The surface that the nanobody covered was almost entirely helical and rich in acidic side chains, with a hydrophobic patch of leucine, isoleucine and phenylalanine among them. It belonged to an Hpt domain-containing protein from Kordiimonadales. All structures and effects described here were predicted by computation, and none was measured in an experiment.

Target sequence: MMTDVPTFDPDPFERIKADVGEETARVLMASFRAEVEDALEALFAHHDGGNWALLDVESHALKSTARTFGALALGEAAERVEKEAEAGGVSEEAMAMLRETIIATLEATT

Starting nanobody: QVQLVESGGGLVQAEGSLRLSCLVSGDVSRINLMGWYRQAPGKQREFVARISSSGKINYADSVRGRFTISKDNSKKTLYLQMGSLQPEDTAVYYCRLISRGDYWGQGTQVTVSS

Backbone model:
């Protein structure tokens, strides 16, 4: 159940900020946001085409990036898509959850 | 309560041009992905063009170089400029908006005569 997972755990990004400084952290967050937006495009394109192998690879990458930045809800949504893709097909429900969490993550990092 | 209304379709001769418009009404997140899809008689709906809220654009190979997607945020309108039209471009064209929800318009018919 995804409703109890926060959009962000602040600790991972606060650690990044402490390690690299505020200016560099801002650049990294912008890069993260760009990656997440690109993933929305790529994952929906792959789902539209029934390209489950590509969905598997891309959702795995998104899961890893999301968890690195503390985007917990996004990480869980990406993991669900990854697991369904490995099983040979991604449900509309999993894609809807991914879409919603991507938008929420991008809104929270403005 | 998001609605998408397409317009600009019609009958055009081969090599002709059309501009499709998609008006968005309702409250939509600034973060979204908008696009055009089409469905020819007897075929599955296929991707045509897509533009992200950050302005990144992608086209299907079959339309690259002939079609241009754009949007005007102040008018809440998505456009598809279609040039060098061929009979195989004949289809119902649909606007799609992906955000918190996944929305489709009713479609507009484009018919290209030879």

Residues are numbered sequentially along each chain, without an antibody numbering scheme. At the start, the binder's CDR1 loop lay across the target's Leu40, Ile103 and Leu106, CDR2 faced Glu37, Asp38 and Glu41, and CDR3 reached from Phe44 and Asp48 to the stretch between Arg99 and Glu107. Each mutant was made from the best design up to that point, called the working design, and compared with it.

The first mutant had phenylalanine in place of Ile31, a CDR1 residue that rested against the target's Ile103, Leu106 and Glu107. Judged against the starting nanobody, the mutation conferred improved predicted binding, and it was kept. The ring retained Leu106 and Glu107 and reached Glu37 and Thr110 instead of Ile103. Its broader surface probably outweighed the hydrogen bonds lost at the binder's Ser54 and Ser99.

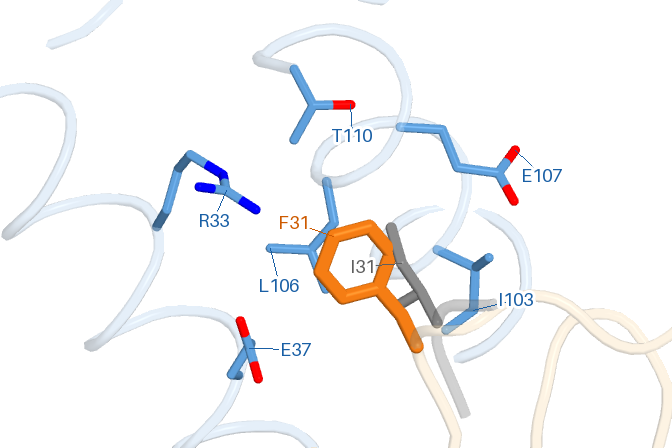
Phenylalanine (orange) in place of Ile31 (gray), with target residues in blue, including Glu37, Ile103, Leu106, Glu107 and Thr110. Here and below, any dashes link polar atoms that lie close in one sampled model; only those that persist from model to model count as bonds in the text.

Leucine in place of Phe31 removed the ring that now touched the target's Glu37, Leu106, Glu107 and Thr110. With this mutation, predicted binding weakened greatly, and phenylalanine stayed. The mutant could not be placed reliably on the target. Since both leucine and isoleucine fell short, the site seemed to favor a large, flat side chain over a branched one.

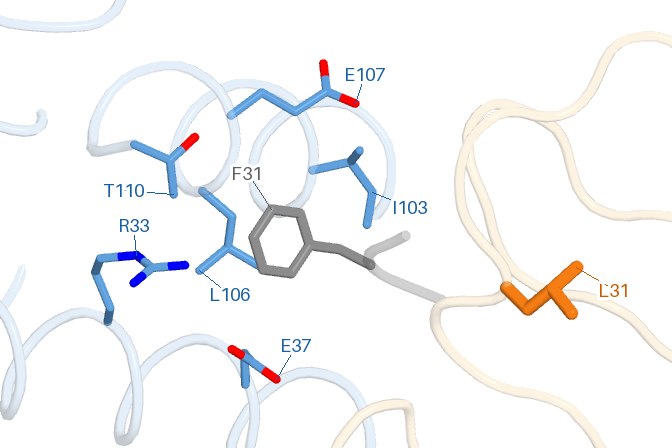
Leucine in place of Phe31, laid onto the earlier pose near target Glu37, Leu106, Glu107 and Thr110.

In CDR3, tyrosine was put in place of Arg100, which had formed a salt bridge with the target's Glu107, lain along Ile103 and Ala104, and made a backbone hydrogen bond to Arg99. This binder was expected to bind more avidly and became the working design. Tyrosine gave up the salt bridge, preserved the other contacts and added the target's Glu100. A rigid ring may have covered this helix better than a flexible chain.

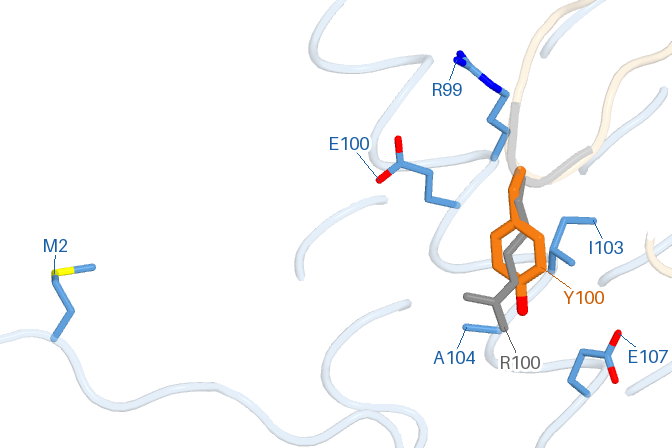
Tyrosine in place of Arg100, beside target Arg99, Glu100, Ile103, Ala104 and Glu107.

The next mutant combined serine in place of Arg30, threonine in place of Arg50 and lysine in place of Asn58. Arg30 had grazed the target's Thr110, while in CDR2 Arg50 had a salt bridge, and Asn58 a hydrogen bond, to the target's Glu41. Computed affinity turned out much higher, and all three mutations were carried forward. Lys58 took over the salt bridge, Thr50 scarcely reached Glu41, and Ser30 had no steady partner. Elsewhere, Phe31 gained the target's Ile103, and Ser52 and Ser54 recovered contacts with its Glu37. Moving the positive charge may have let the loops settle better, although no single mutation could be credited.

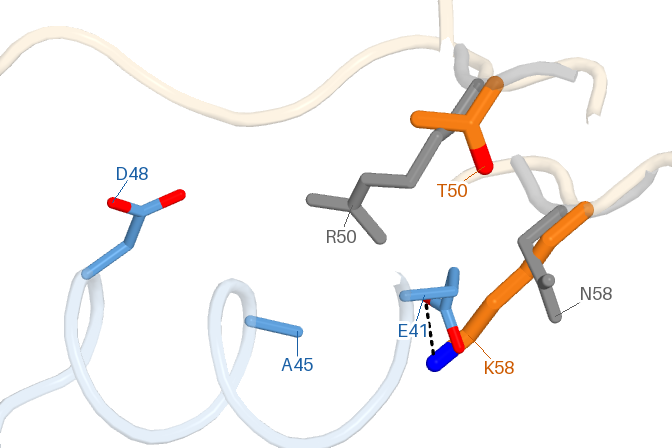
Threonine in place of Arg50 and lysine in place of Asn58, near target Glu41, Ala45 and Asp48.

Isoleucine in place of Phe31 was then joined by glutamate in place of Tyr100 and aspartate in place of Gly101. Both rings had touched the target's Ile103 and Glu107, with Tyr100 now hydrogen-bonded to the latter, and Gly101 had brushed Arg99. This sequence was predicted to bind far more loosely and was set aside. No dependable pose emerged. Losing both rings while adding negative charge near an acidic surface was a plausible cause.

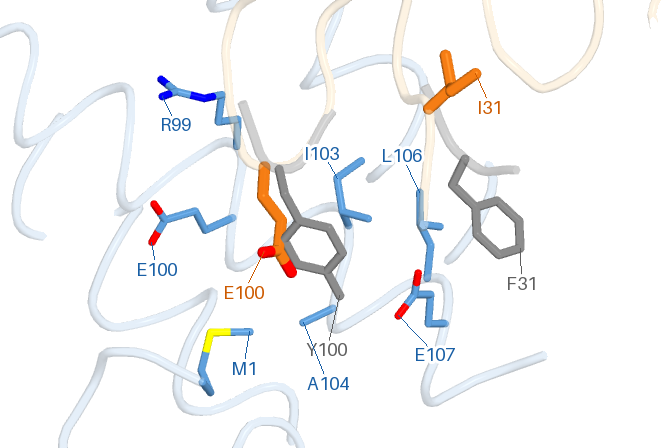
Glutamate in place of Tyr100 and isoleucine in place of Phe31, laid onto the earlier pose near target Ile103, Leu106 and Glu107.

Another mutant carried glycine in place of Asn32, arginine in place of Lys56 and histidine in place of Lys58. Asn32 had lightly touched the target's Leu40 and Ile103, and the lysines had paired with Asp38 and Glu41, respectively. Against the working design, the set conferred greatly diminished predicted binding and was dropped. Its placement was uncertain. Histidine, mostly uncharged at neutral pH, may have been a poor partner for Glu41, and glycine may have loosened CDR1.

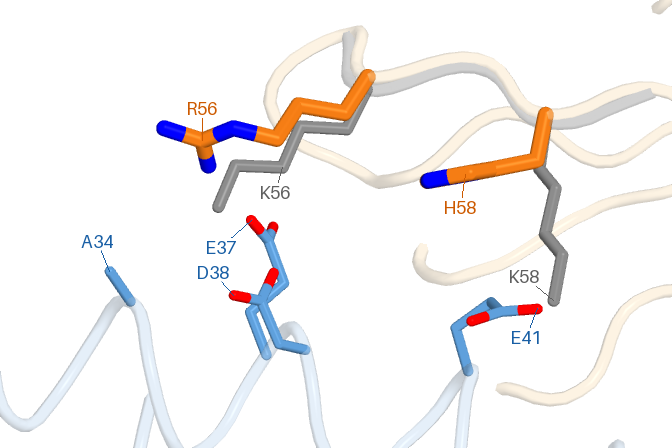
Arginine in place of Lys56 and histidine in place of Lys58, laid onto the earlier pose near target Asp38 and Glu41.

Aspartate in place of both Ser29 and Ser54 came with valine in place of Gly101. The serines had hydrogen-bonded to the target's Glu107 and Glu37, respectively, and the glycine had just reached Arg99. With these mutations, modelled binding weakened sharply, and none was kept. No clear binding geometry was found. Each aspartate would have put a carboxylate where a hydroxyl had faced a glutamate, so repulsion probably contributed.

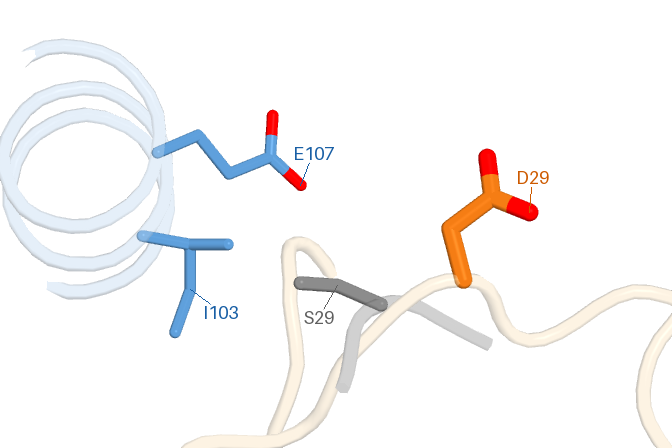
Aspartate in place of Ser29, laid onto the earlier pose near target Ile103 and Glu107.

Arginine in place of Gly101 added a long side chain where CDR3 only skimmed the target's Arg99. This binder was expected to bind less avidly, so glycine remained. The contact with Arg99 was still marginal, and the binder's Phe31 lost touch with the target's Ile103. Arginine apparently gained nothing to offset the nearby like charge or the loss of glycine's backbone freedom.

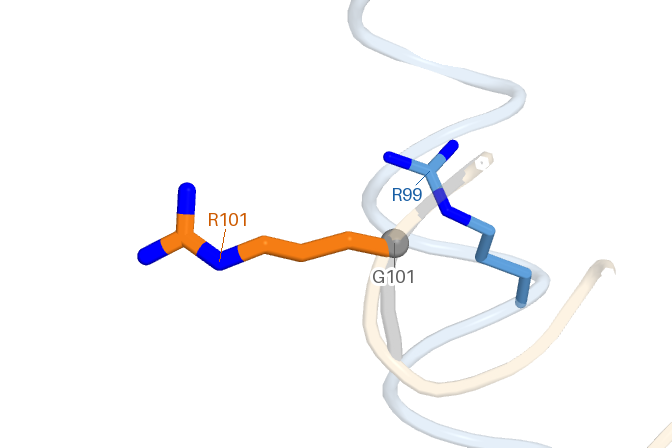
Arginine in place of Gly101, beside target Arg99.

In CDR2, arginine was tried in place of Ser52, which sat against the target's Glu37. Predicted affinity came out lower, and serine was retained. Arg52 formed salt bridges with the target's Asp38 and Glu41, but the binder's Lys58 lost its own bridge, and Ser53 and Ser54 lost hydrogen bonds to Glu37. The new ion pairs seemed worth less than the network they displaced.

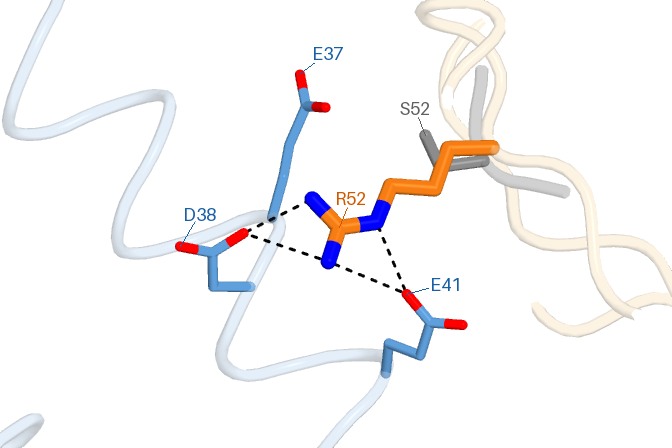
Arginine in place of Ser52, among target Glu37, Asp38 and Glu41.

Tyrosine in place of Leu33 was combined with leucine in place of Tyr100 and asparagine in place of Asp102. On the target, Leu33 had touched Leu40 and Glu41, Tyr100 the helix from Arg99 to Glu107, and Asp102 Arg99. The sequence bound far more loosely in the prediction and was discarded. Tyr33 added a hydrogen bond to the backbone of the target's Glu37, but Leu100 packed only against Ile103, Asn102 hardly met Arg99, and Ser29 let go of Glu107. The losses along that helix probably outweighed the gains.

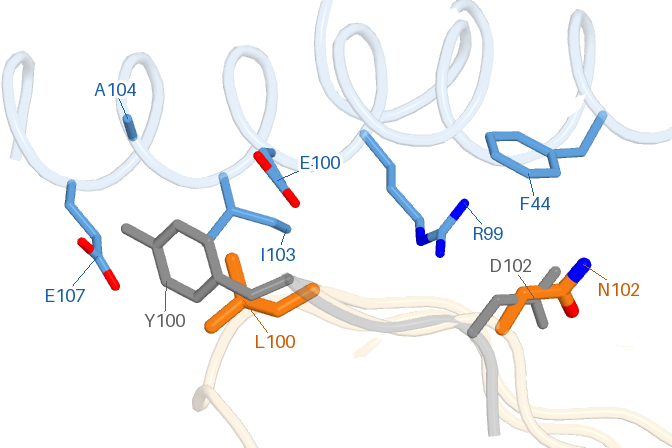
Leucine in place of Tyr100 and asparagine in place of Asp102, near target Phe44, Arg99 and Ile103.

A further mutant had threonine in place of Ser29, leucine in place of Ser52 and histidine in place of Tyr100. Ser29 and Tyr100 had both hydrogen-bonded to the target's Glu107, and Ser52 had adjoined Glu37. Relative to the working design, the mutations conferred much poorer predicted binding and were not adopted. Without a trustworthy pose, crowding in CDR2 and a weaker hold on Glu107 remained only possible explanations.

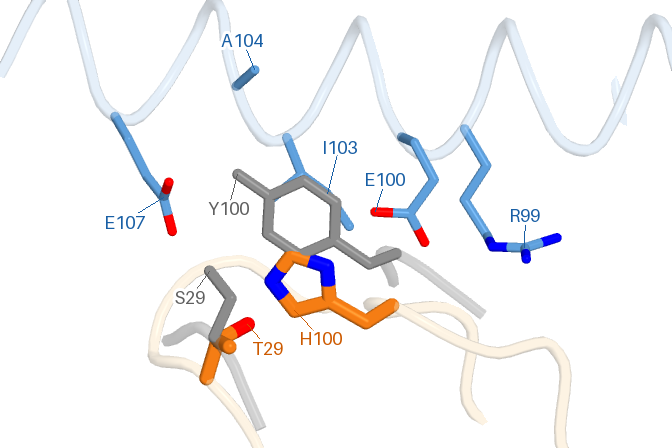
Histidine in place of Tyr100 and threonine in place of Ser29, near target Ile103, Ala104 and Glu107.

Glutamate in place of Arg96 reversed the charge of the CDR3 residue that paired with the target's Asp48. With this mutation, computed binding weakened severely, and arginine stayed. The complex could not be modelled with confidence. Most likely an attraction had become a repulsion.

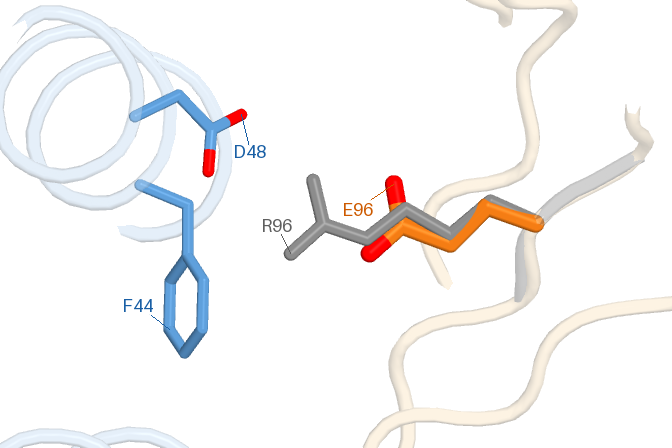
Glutamate in place of Arg96, laid onto the earlier pose near target Phe44 and Asp48.

Asparagine in place of Tyr100 exchanged the ring that covered the target's Glu100, Ile103, Ala104 and Glu107 for a small amide. This binder was expected to bind far less avidly and was passed over. Asn100 kept only the backbone hydrogen bond to the target's Arg99, and Phe31 slipped off Ile103. Tyrosine's advantage thus appeared to lie in its side-chain contacts.

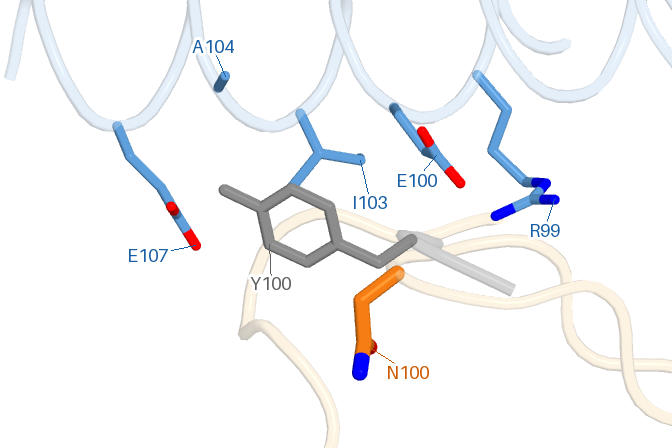
Asparagine in place of Tyr100, beside target Arg99, Glu100, Ile103, Ala104 and Glu107.

Valine in place of Tyr100 set a small hydrophobic group on the same stretch of target helix. Modelled affinity turned out lower, and tyrosine was again retained. Valine held the backbone bond to the target's Arg99 and still touched Ile103, but lost Glu100, Ala104 and Glu107. The remaining nonpolar contact may explain why it cost less than asparagine.

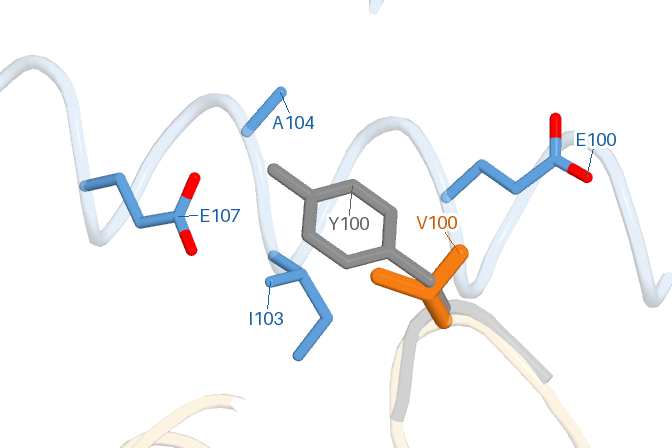
Valine in place of Tyr100, beside target Glu100, Ile103, Ala104 and Glu107.

Lysine in place of Thr50 returned a positive charge to a CDR2 position that scarcely met the target's Glu41. The sequence was predicted to bind much more loosely, so threonine stayed. Lys50 lay against Glu41 and formed a salt bridge with it, so the contacts did not explain the result. With the binder's Lys58 already serving that glutamate, a second long cation may have been crowded or repelled.

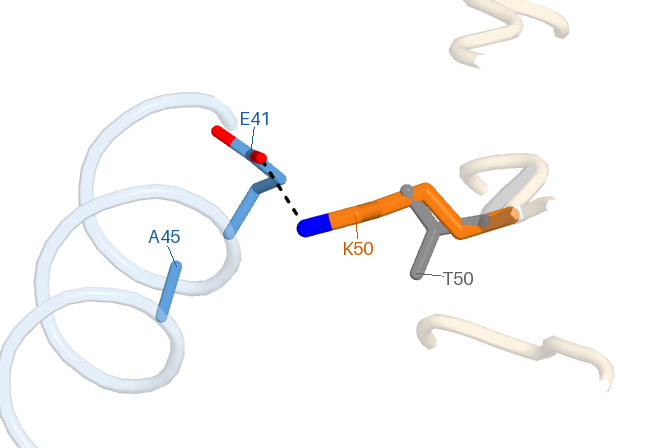
Lysine in place of Thr50, near target Glu41 and Ala45.

Within CDR3, leucine in place of Arg96 accompanied arginine in place of Tyr100 and asparagine in place of Asp102. The old residues had engaged, in order, the target's Asp48, the helix around Ile103, and Arg99. Compared with the working design, the set conferred greatly reduced predicted binding and was rejected. No reliable arrangement was obtained, but removing both a salt bridge and the tyrosine ring probably contributed.

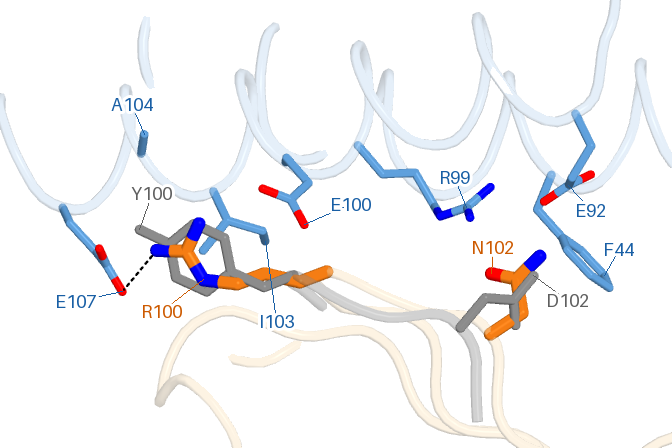
Arginine in place of Tyr100 and asparagine in place of Asp102, laid onto the earlier pose near target Arg99, Ile103 and Glu107.

Serine in place of Lys56 shortened and neutralized the CDR2 partner of the target's Asp38. With serine there, predicted binding fell steeply, and lysine was kept. Ser56 barely reached Asp38 while the other contacts persisted, which pointed to the lost salt bridge as the cause.

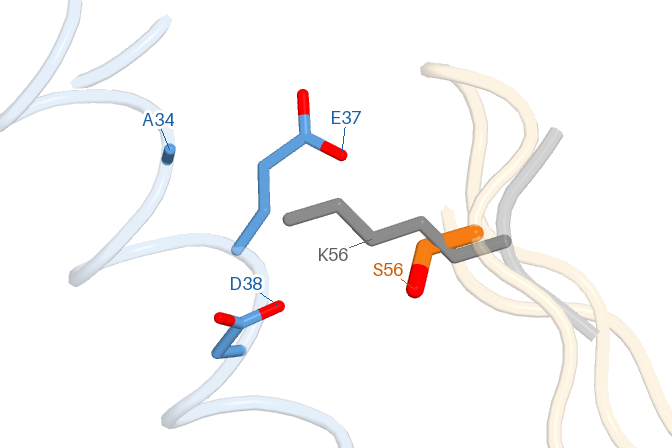
Serine in place of Lys56, near target Ala34, Glu37 and Asp38.

Serine was also tried in place of Asp102, which leaned on the target's Arg99. This binder was expected to bind much less avidly, and aspartate remained. Serine still touched Arg99, so contacts alone gave no explanation. The negative charge may have mattered, either by attracting that arginine or by shaping CDR3.

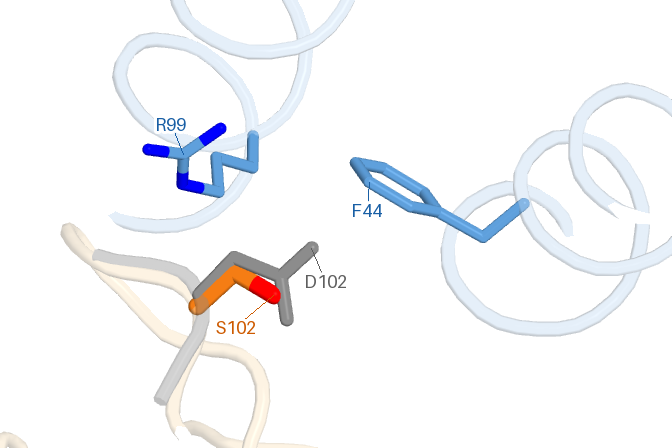
Serine in place of Asp102, beside target Phe44 and Arg99.

The best design overall therefore carried serine in place of Arg30, phenylalanine in place of Ile31, threonine in place of Arg50, lysine in place of Asn58 and tyrosine in place of Arg100. It was predicted to bind far better than the starting nanobody, and its interface was modelled with confidence.

Final sequence: QVQLVESGGGLVQAEGSLRLSCLVSGDVSSFNLMGWYRQAPGKQREFVATISSSGKIKYADSVRGRFTISKDNSKKTLYLQMGSLQPEDTAVYYCRLISYGDYWGQGTQVTVSS

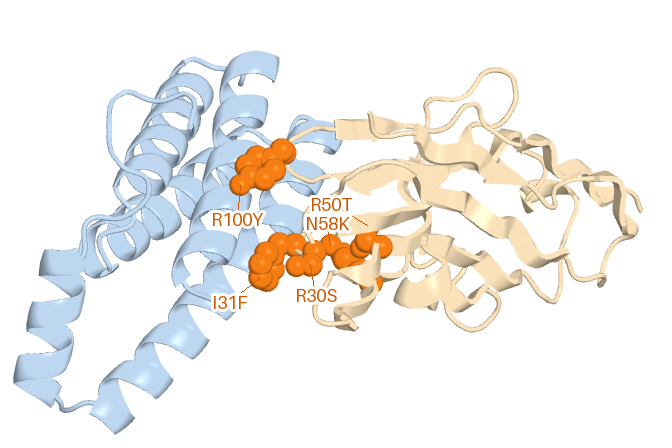
The whole final complex, with the target in pale blue, the binder in pale orange and side chains that differ from the start as orange spheres.

Taken together, the predictions favored aromatic rings at binder positions 31 and 100: phenylalanine against the target's Ile103, Leu106 and Glu107, and tyrosine along the helix from Glu100 to Glu107. They also favored one well-placed cation for each of the target's Asp38, Glu41 and Asp48, supplied by Lys56, Lys58 and Arg96. Small hydroxyl side chains suited binder positions 52 to 54 around the target's Glu37, and position 29 beside Glu107, although of these only position 52 was varied alone. The binder's Thr50, Gly101 and Asp102 were preferred to their single replacements, while Leu33 and Ile98 provided hydrophobic cover near the target's Leu40 and Phe44 that was never tested separately.

The predictions disfavored nonaromatic residues at positions 31 and 100, new acids facing the target's carboxylates, and loss of the native charge at positions 56, 96 or 102. They also disfavored extra long cations at positions 50, 52 and 101, even where these made new salt bridges to this acidic surface.